User: The target is nucleoside diphosphate kinase, an enzyme that transfers phosphate between nucleotides.

Target sequence: MAHQERTFIAVKPDGVQRGLVGEIIKRFEQKGFRLVAMKFLQASEELLKQHYIDLKDRPFFPGLVKYMNSGPVVAMVWEGLNVVKTGRVMLGETNPADSKPGTIRGDFCIQVGRNIIHGSDSVKSAEKEISLWFKPEELVDYKPCAFDWIYE

Starting 72-residue minibinder: SREEERRELLRLIQEALAFVREAAAEGRSIDANATDGWDYLVFLARRFPDDPELRAAKDEADRLLAEIRRQQ

Computed backbone of the complex, before any changes:
Amino acid sequence: MAHQERTFIAVKPDGVQRGLVGEIIKRFEQKGFRLVAMKFLQASEELLKQHYIDLKDRPFFPGLVKYMNSGPVVAMVWEGLNVVKTGRVMLGETNPADSKPGTIRGDFCIQVGRNIIHGSDSVKSAEKEISLWFKPEELVDYKPCAFDWIYE
Amino acid sequence: SREEERRELLRLIQEALAFVREAAAEGRSIDANATDGWDYLVFLARRFPDDPELRAAKDEADRLLAEIRRQQ
């Protein structure tokens, strides 16, 4: 069902250190997306190597894993109509100078290299990322009371 | 040493730039994980803000990434 589409959103270590977790959650909730799962963790190198496995042969791979392991992250699952594409739009462009005001990166990032947040680029990638970061029992099944006010 | 760090970073950035060039030439998008990798390398380059080689590589990659985005 189209309203049950899910995306994986991770606040990177720099986003956590900047205290932006609450603002990011607020934006997804205000858009009308349903929080399905969330955890605050020190991601293991093993987990990060699997998350970034498509990059395993790139020379920067070990450093990226070490960076993402360097501090806590917030992993989240959000649900709603077109949440993968809409979530990417809400994040903004990789280069903050190209990001429109009103996007997360446009509002909170000045320089490339401090883009604070990761979001799934496709439904297929989201399914893989969700299953990697969360056990099925960690995905919370609850009835959203606002559903009929958000969707037709 | 600092110069060894600069040379290693330049090597990493040039390799990542080659990947971006290939994607642009082939009309392929850059996925979110590859973007995370690029963001990490740009973060490291801030240790050498006046290095012309690092700046040139970063500027080219930014241009190519913007072109790839417009094609989507």

What is the site like?

Model: All structures and outcomes here come from computation, not experiment. The target offers a polar pocket around Lys12, Tyr52 and His118, a hydrophobic patch of Phe60, Leu64 and Tyr67, and loops bearing Arg58, Arg114 and Asp121. The binder's second helix makes most of the contacts. The starting design is the reference until a better one replaces it.

User: What would you expect D39S, Y40I and R69F to do to binding?

Model: Probably weaken it, with no reliable pose predicted. In the reference, binder Asp39 pairs with target Lys12, Tyr40 lies against the hydrophobic patch, and Arg69 pairs with target Glu93 and Asp98. Disturbing any of these could matter.

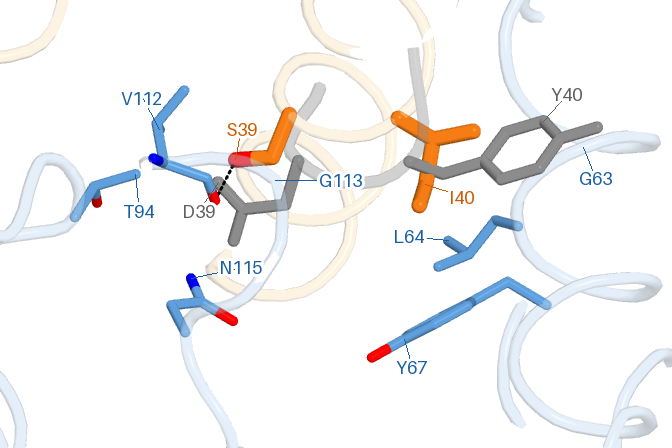
D39S and Y40I, with old side chains gray and new ones orange, near target Leu64, Tyr67 and Asn115 in blue. In every panel, a dashed line is a polar contact in that particular model; the discussion ignores those that don't recur across predictions.

User: In which direction do F19L, N33V and D39E push binding?

Model: Downward, in the prediction, and the pose is uncertain. Valine cannot reproduce binder Asn33's side-chain hydrogen bonds to target His51, though the other mutations may contribute.

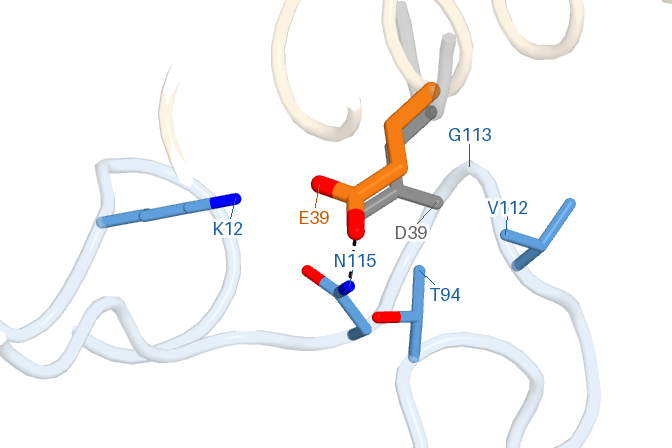
D39E near target Lys12 and Asn115.

User: After W38R, does the design bind more or less avidly?

Model: Less avidly, the prediction suggests. Binder Trp38 only grazes target Val112, and the mutant has no dependable pose, so the contacts leave this unexplained.

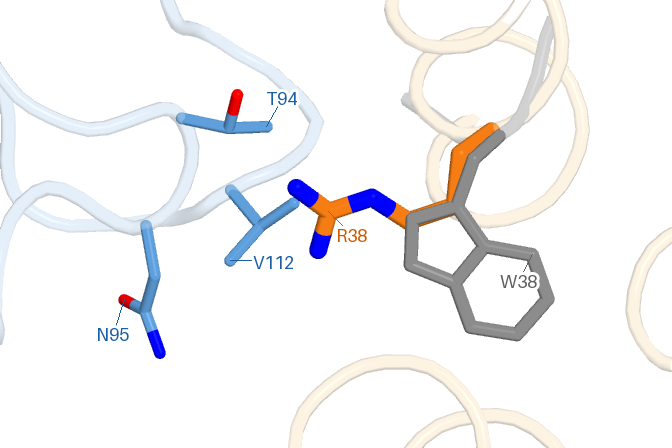
W38R near target Thr94, Asn95 and Val112.

User: Good or bad for binding: R46P?

Model: Predicted to be bad, with no clear pose. It removes binder Arg46's positive charge from beside target Arg114, but proline probably disrupts the second helix.

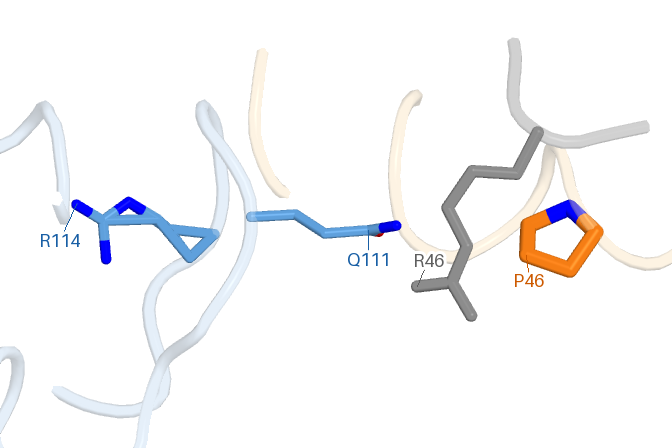
R46P near target Gln111 and Arg114.

User: How's binding affected by E15F?

Model: Negatively, as modelled. Binder Glu15, in the first helix, rests against target Pro59. Phenylalanine can pack well with proline, but this design cannot be placed reliably, and the cause is unclear.

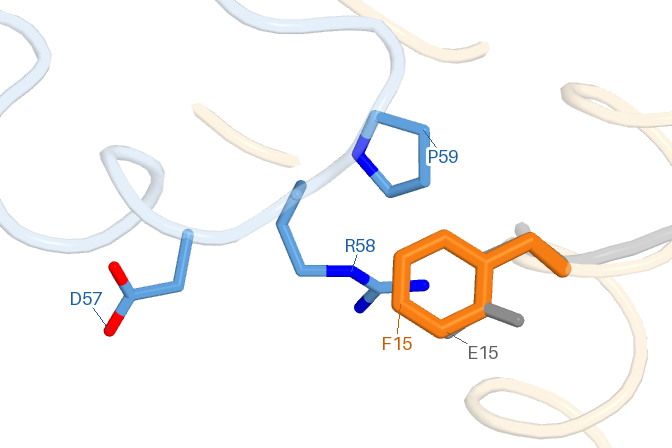
E15F laid onto the reference pose, near target Asp57, Arg58 and Pro59.

User: What should F19H, A32L and F43W do to binding?

Model: They are expected to weaken it, and the pose is unresolved. Binder Phe19, Ala32 and Phe43 originally meet target Arg58, Asp121 and Arg114, respectively. Enlarging the latter two binder residues may cause crowding, but no mutation is isolated.

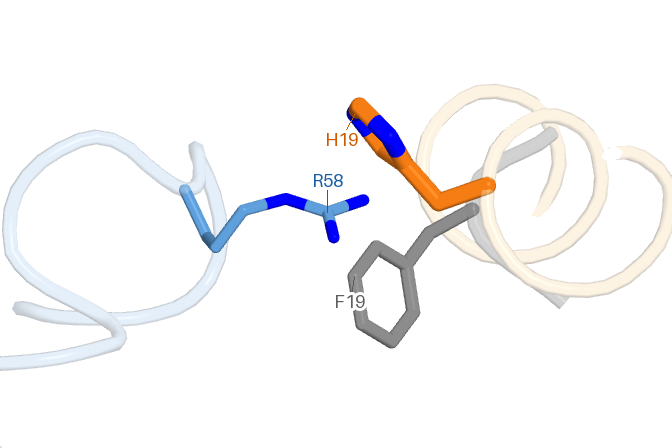
F19H laid onto the reference pose, beside target Arg58.

User: Which way does D39E alone push binding?

Model: Downward, by prediction, leaving no trustworthy pose. Binder Asp39 forms a salt bridge with target Lys12 and a hydrogen bond with target Asn115. Glutamate keeps the charge, so its extra length is the likely problem.

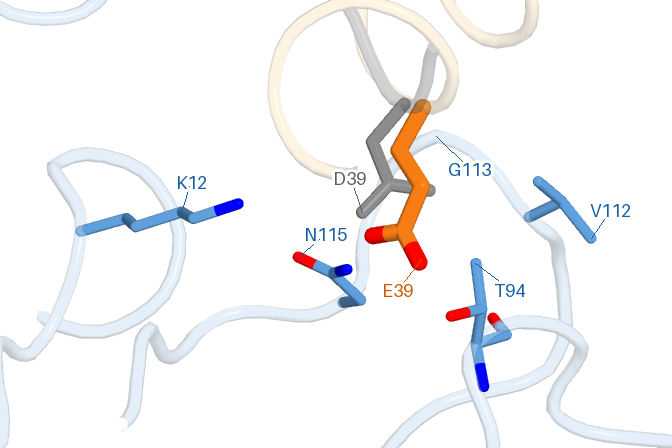
D39E laid onto the reference pose, near target Lys12 and Asn115.

User: With T35S, Y40N and V42F, is binding tighter or looser?

Model: Looser, as computed, with an uncertain pose. The first two mutations shrink side chains that meet target Thr94 and the hydrophobic patch, while the third adds bulk by target Val112 and Gly113. Lost packing and crowding are both plausible.

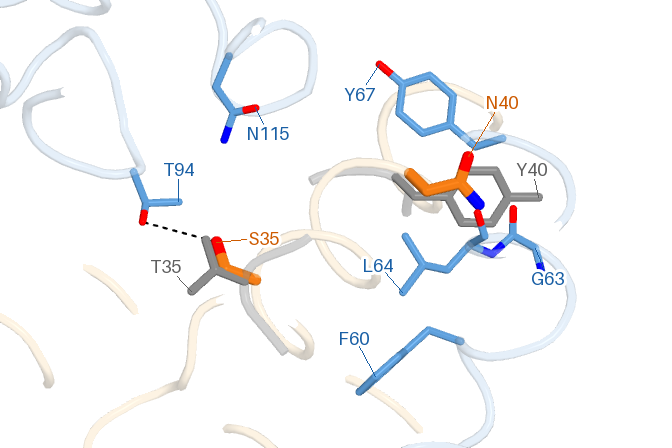
Y40N and T35S near target Leu64, Tyr67 and Thr94.

User: Are N33M, D39F and F43W good or bad for binding?

Model: Bad, according to the prediction, and no convincing pose emerges. Hydrophobic side chains replace the binder's polar partners for target His51 and Lys12, which may leave those groups unsatisfied. The tryptophan's share is unknown.

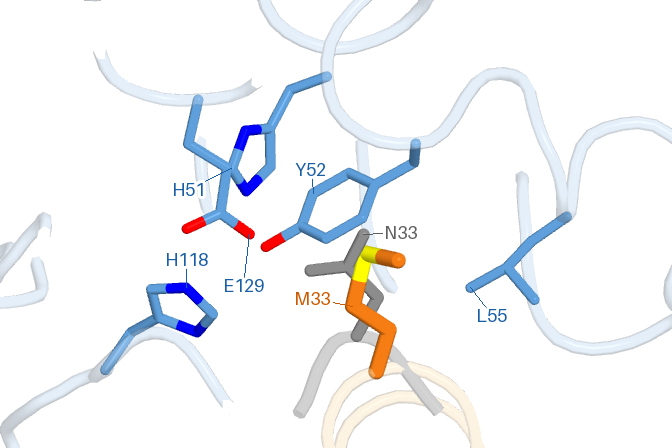
N33M near target His51, Tyr52 and Leu55.

User: How is binding affected by A16K, D39E and R69E?

Model: Negatively, in the model, with the pose in doubt. D39E is already unfavorable alone. In addition, A16K introduces charge near target Phe60, and R69E could turn attraction to target Glu93 and Asp98 into repulsion. The starting design remains the reference.

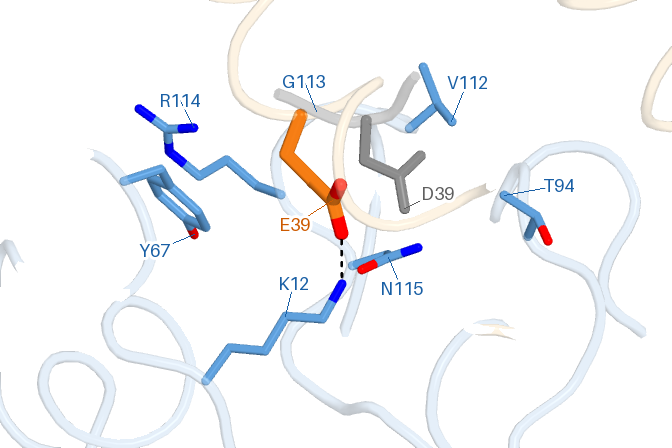
D39E near target Lys12, Arg114 and Asn115.

User: What would you expect from F43L?

Model: Much stronger predicted binding, making this the new reference. Binder Phe43 lies against target Gly113 and Arg114, whereas Leu43 meets target Tyr67. Binder Asp39 gains a salt bridge to target Arg114 but loses its hydrogen bond to Asn115, and binder Arg46 no longer sits close to that arginine. The smaller hydrophobic side chain may let the helix seat better.

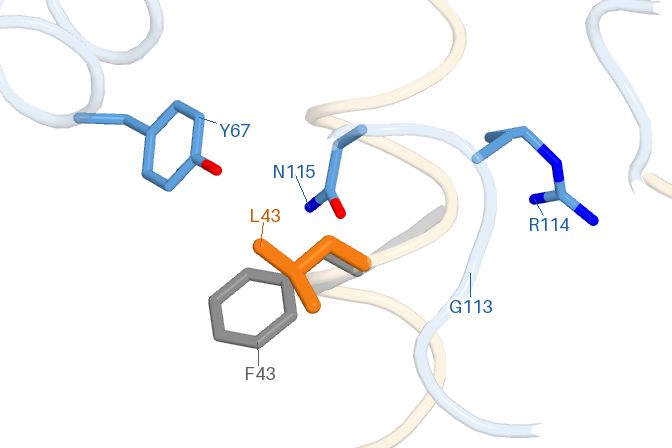
F43L near target Tyr67, Gly113 and Arg114.

User: In which direction do A16L, F19E and W38Y move binding?

Model: Upward, as predicted, and all three carry forward. Binder Glu19 forms a salt bridge with target Arg58, where phenylalanine only packed. Binder Leu16 brushes that arginine, and Tyr38 lightly touches target Thr94 and Arg114, where tryptophan had no steady contact. Binder Asp62 also gains a salt bridge to target Arg114. Better charge pairing is a plausible reason, but no single mutation can take the credit.

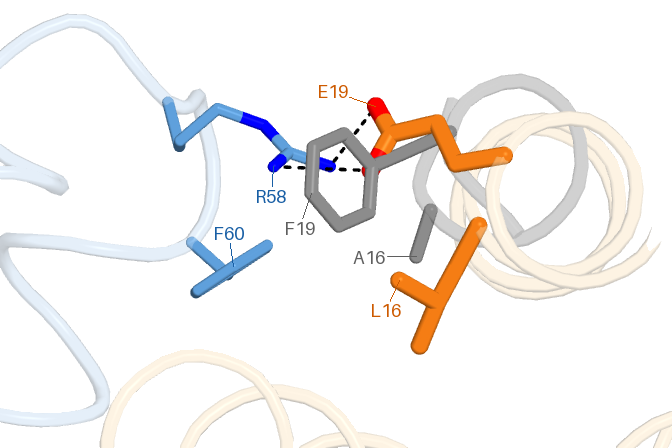
F19E and A16L near target Arg58 and Phe60.

User: After D31S, does it bind more or less avidly?

Model: More avidly, the model suggests, so this becomes the reference. Binder Asp31, in a loop, sits near the similarly charged target Asp121, and neutral serine probably relieves that repulsion. Ser31 itself makes little contact, but binder Asn33 gains a hydrogen bond to target Asp54 and packs against it and Leu55.

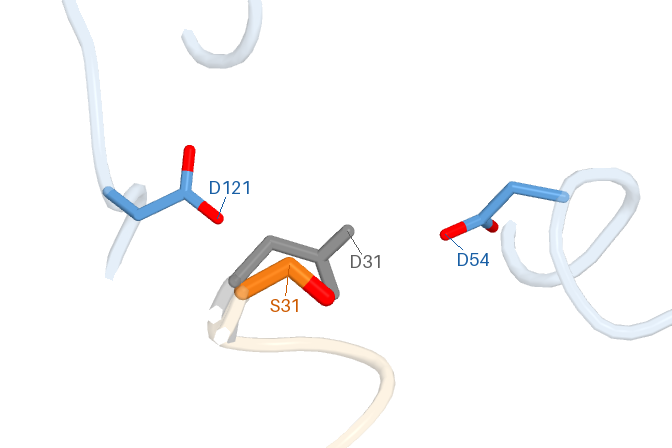
D31S near target Asp54 and Asp121.

User: Good or bad for binding: D36S?

Model: Very bad, in the prediction, with no reliable pose. Binder Asp36 pairs with target Lys12 and hydrogen-bonds to target Tyr52 and His118. Serine is uncharged and probably too short to maintain that network.

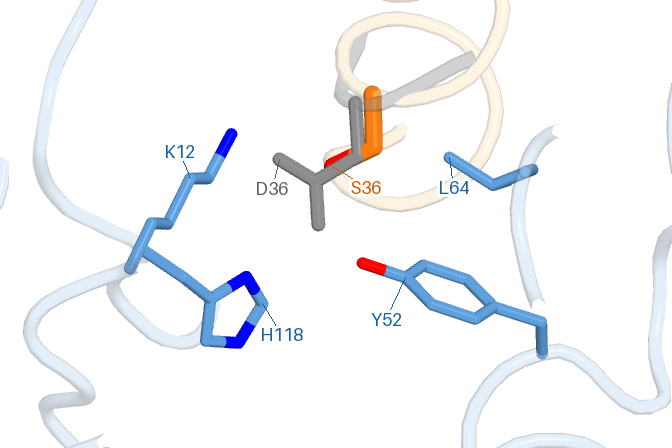
D36S near target Lys12, Tyr52 and His118.

User: How do L43N, R46N and L65G affect binding?

Model: Negatively, as computed. Binder residue 43 trades target Tyr67 for Asn115, residue 46 loses its faint contacts, and Gly65 gives up leucine's packing against target Thr94. Reduced hydrophobic contact may be responsible, and glycine could also loosen the third helix.

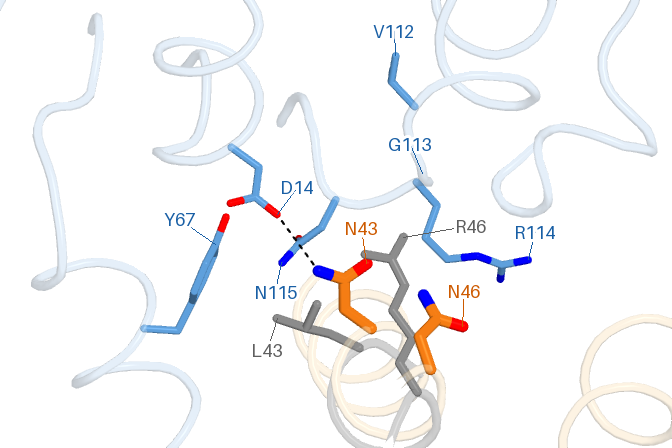
L43N and R46N near target Tyr67, Val112 and Asn115.

User: What would G37E do to binding, if anything?

Model: It is expected to weaken it greatly, leaving no credible pose. Binder Gly37 just touches target Phe60 and Leu64. There is probably little room there, and a charge suits that hydrophobic surface poorly.

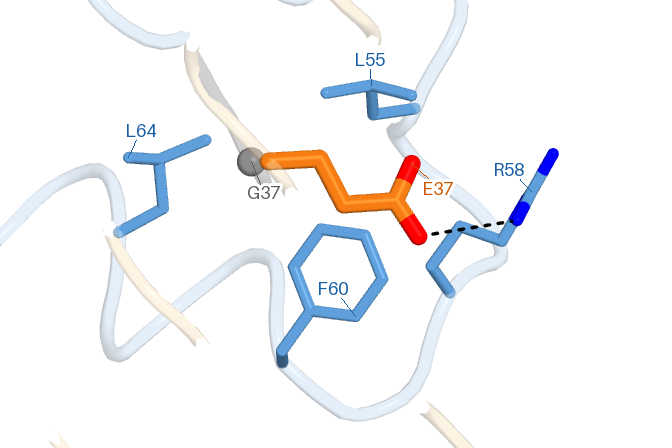
G37E near target Leu55, Phe60 and Leu64.

User: Which way does D62F push binding?

Model: Sharply downward, in the model. Binder Asp62, on the third helix, hydrogen-bonds to target Asn95 and pairs with target Arg114. Phenylalanine packs against target Thr94, Asn95 and Val112, but that apparently cannot replace the polar interactions.

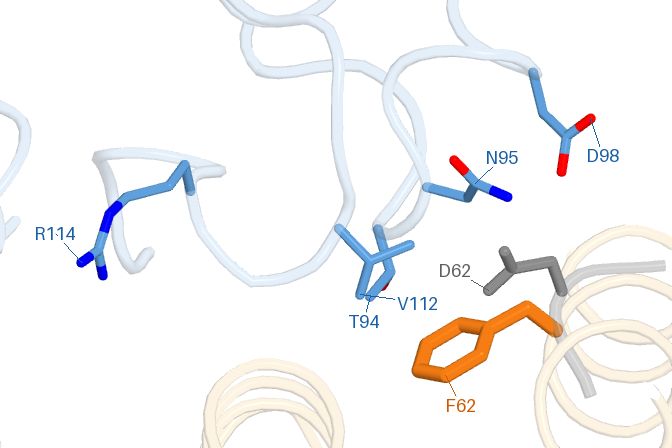
D62F near target Thr94, Asn95, Val112 and Arg114.

User: With E15K, A32V and A66S, does it bind more or less avidly?

Model: Far less avidly, by prediction. Binder Lys15 sits more closely against target Pro59, Val32 loses alanine's backbone hydrogen bond to target Asp121, and residue 66 stays peripheral. Binder Asn33 also loses target Asp54 and Leu55. Valine may displace the start of the second helix, though its effect is not isolated.

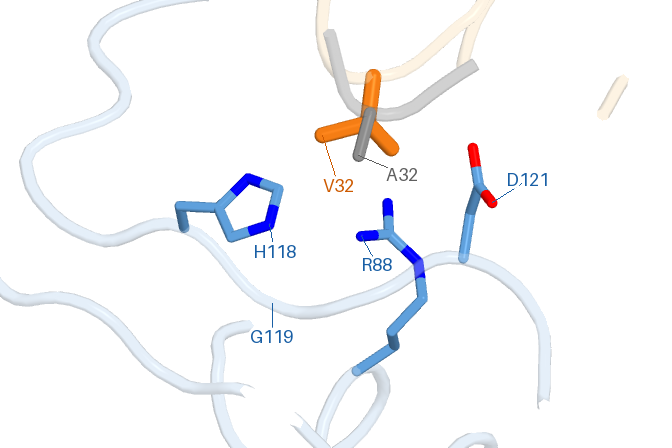
A32V near target Arg88, His118 and Asp121.

User: Is L41V good or bad for binding?

Model: Predicted to be very bad. Binder residue 41 still meets target Phe60, but binder Thr35 and Tyr38 lose their packing against target Thr94. Shorter, beta-branched valine may shift the helix, although the contacts only partly explain so large a drop.

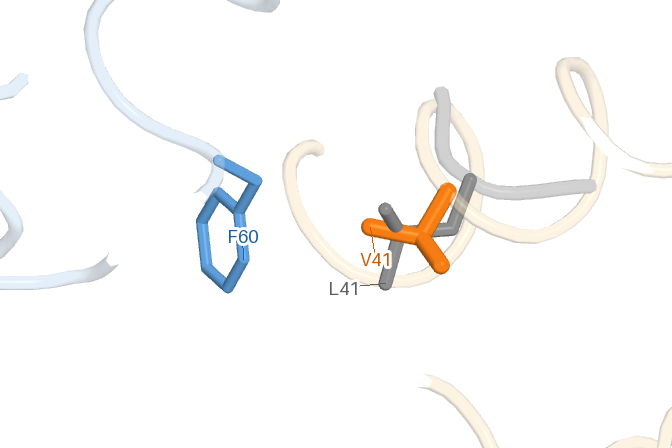
L41V beside target Phe60.

User: Which design is best overall?

Model: The one carrying A16L, F19E, D31S, W38Y and F43L. It is predicted to bind far better than the start, with a confidently modelled interface.

Its sequence: SREEERRELLRLIQELLAEVREAAAEGRSISANATDGYDYLVLLARRFPDDPELRAAKDEADRLLAEIRRQQ

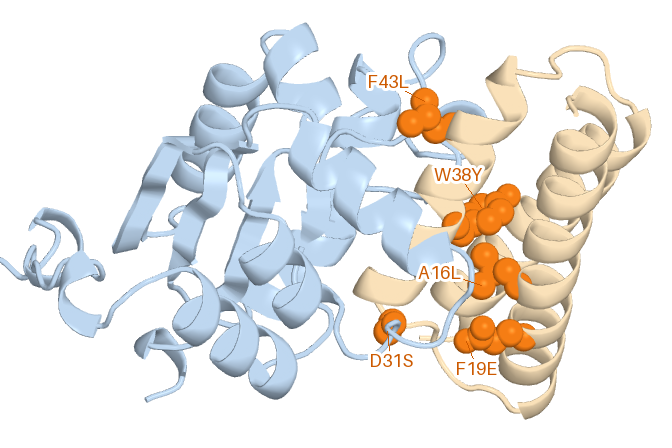
The final complex, with the target pale blue, the binder pale orange and side chains that differ from the start as orange spheres.

User: What does this target want from a binder?

Model: The predictions favor a helix with closely fitted polar side chains: Asp36 for target Lys12, Tyr52 and His118, Asn33 for target His51 and Asp54, and Asp39 by target Arg114 and Asn115. Alongside these, binder Tyr40, Leu41 and Leu43 cover the hydrophobic patch, with tiny Gly37 next to it. At the edges, they favor acidic binder residues 19 and 62 facing target Arg58 and Arg114, and a neutral residue 31 near target Asp121, though the evidence for Glu19 comes from combined mutations.

In the binder, they disfavor replacing Asp36 with serine or Asp62 with phenylalanine, lengthening Asp39, shortening Leu41, and placing glutamate at 37, an aromatic ring at 43 or proline at 46.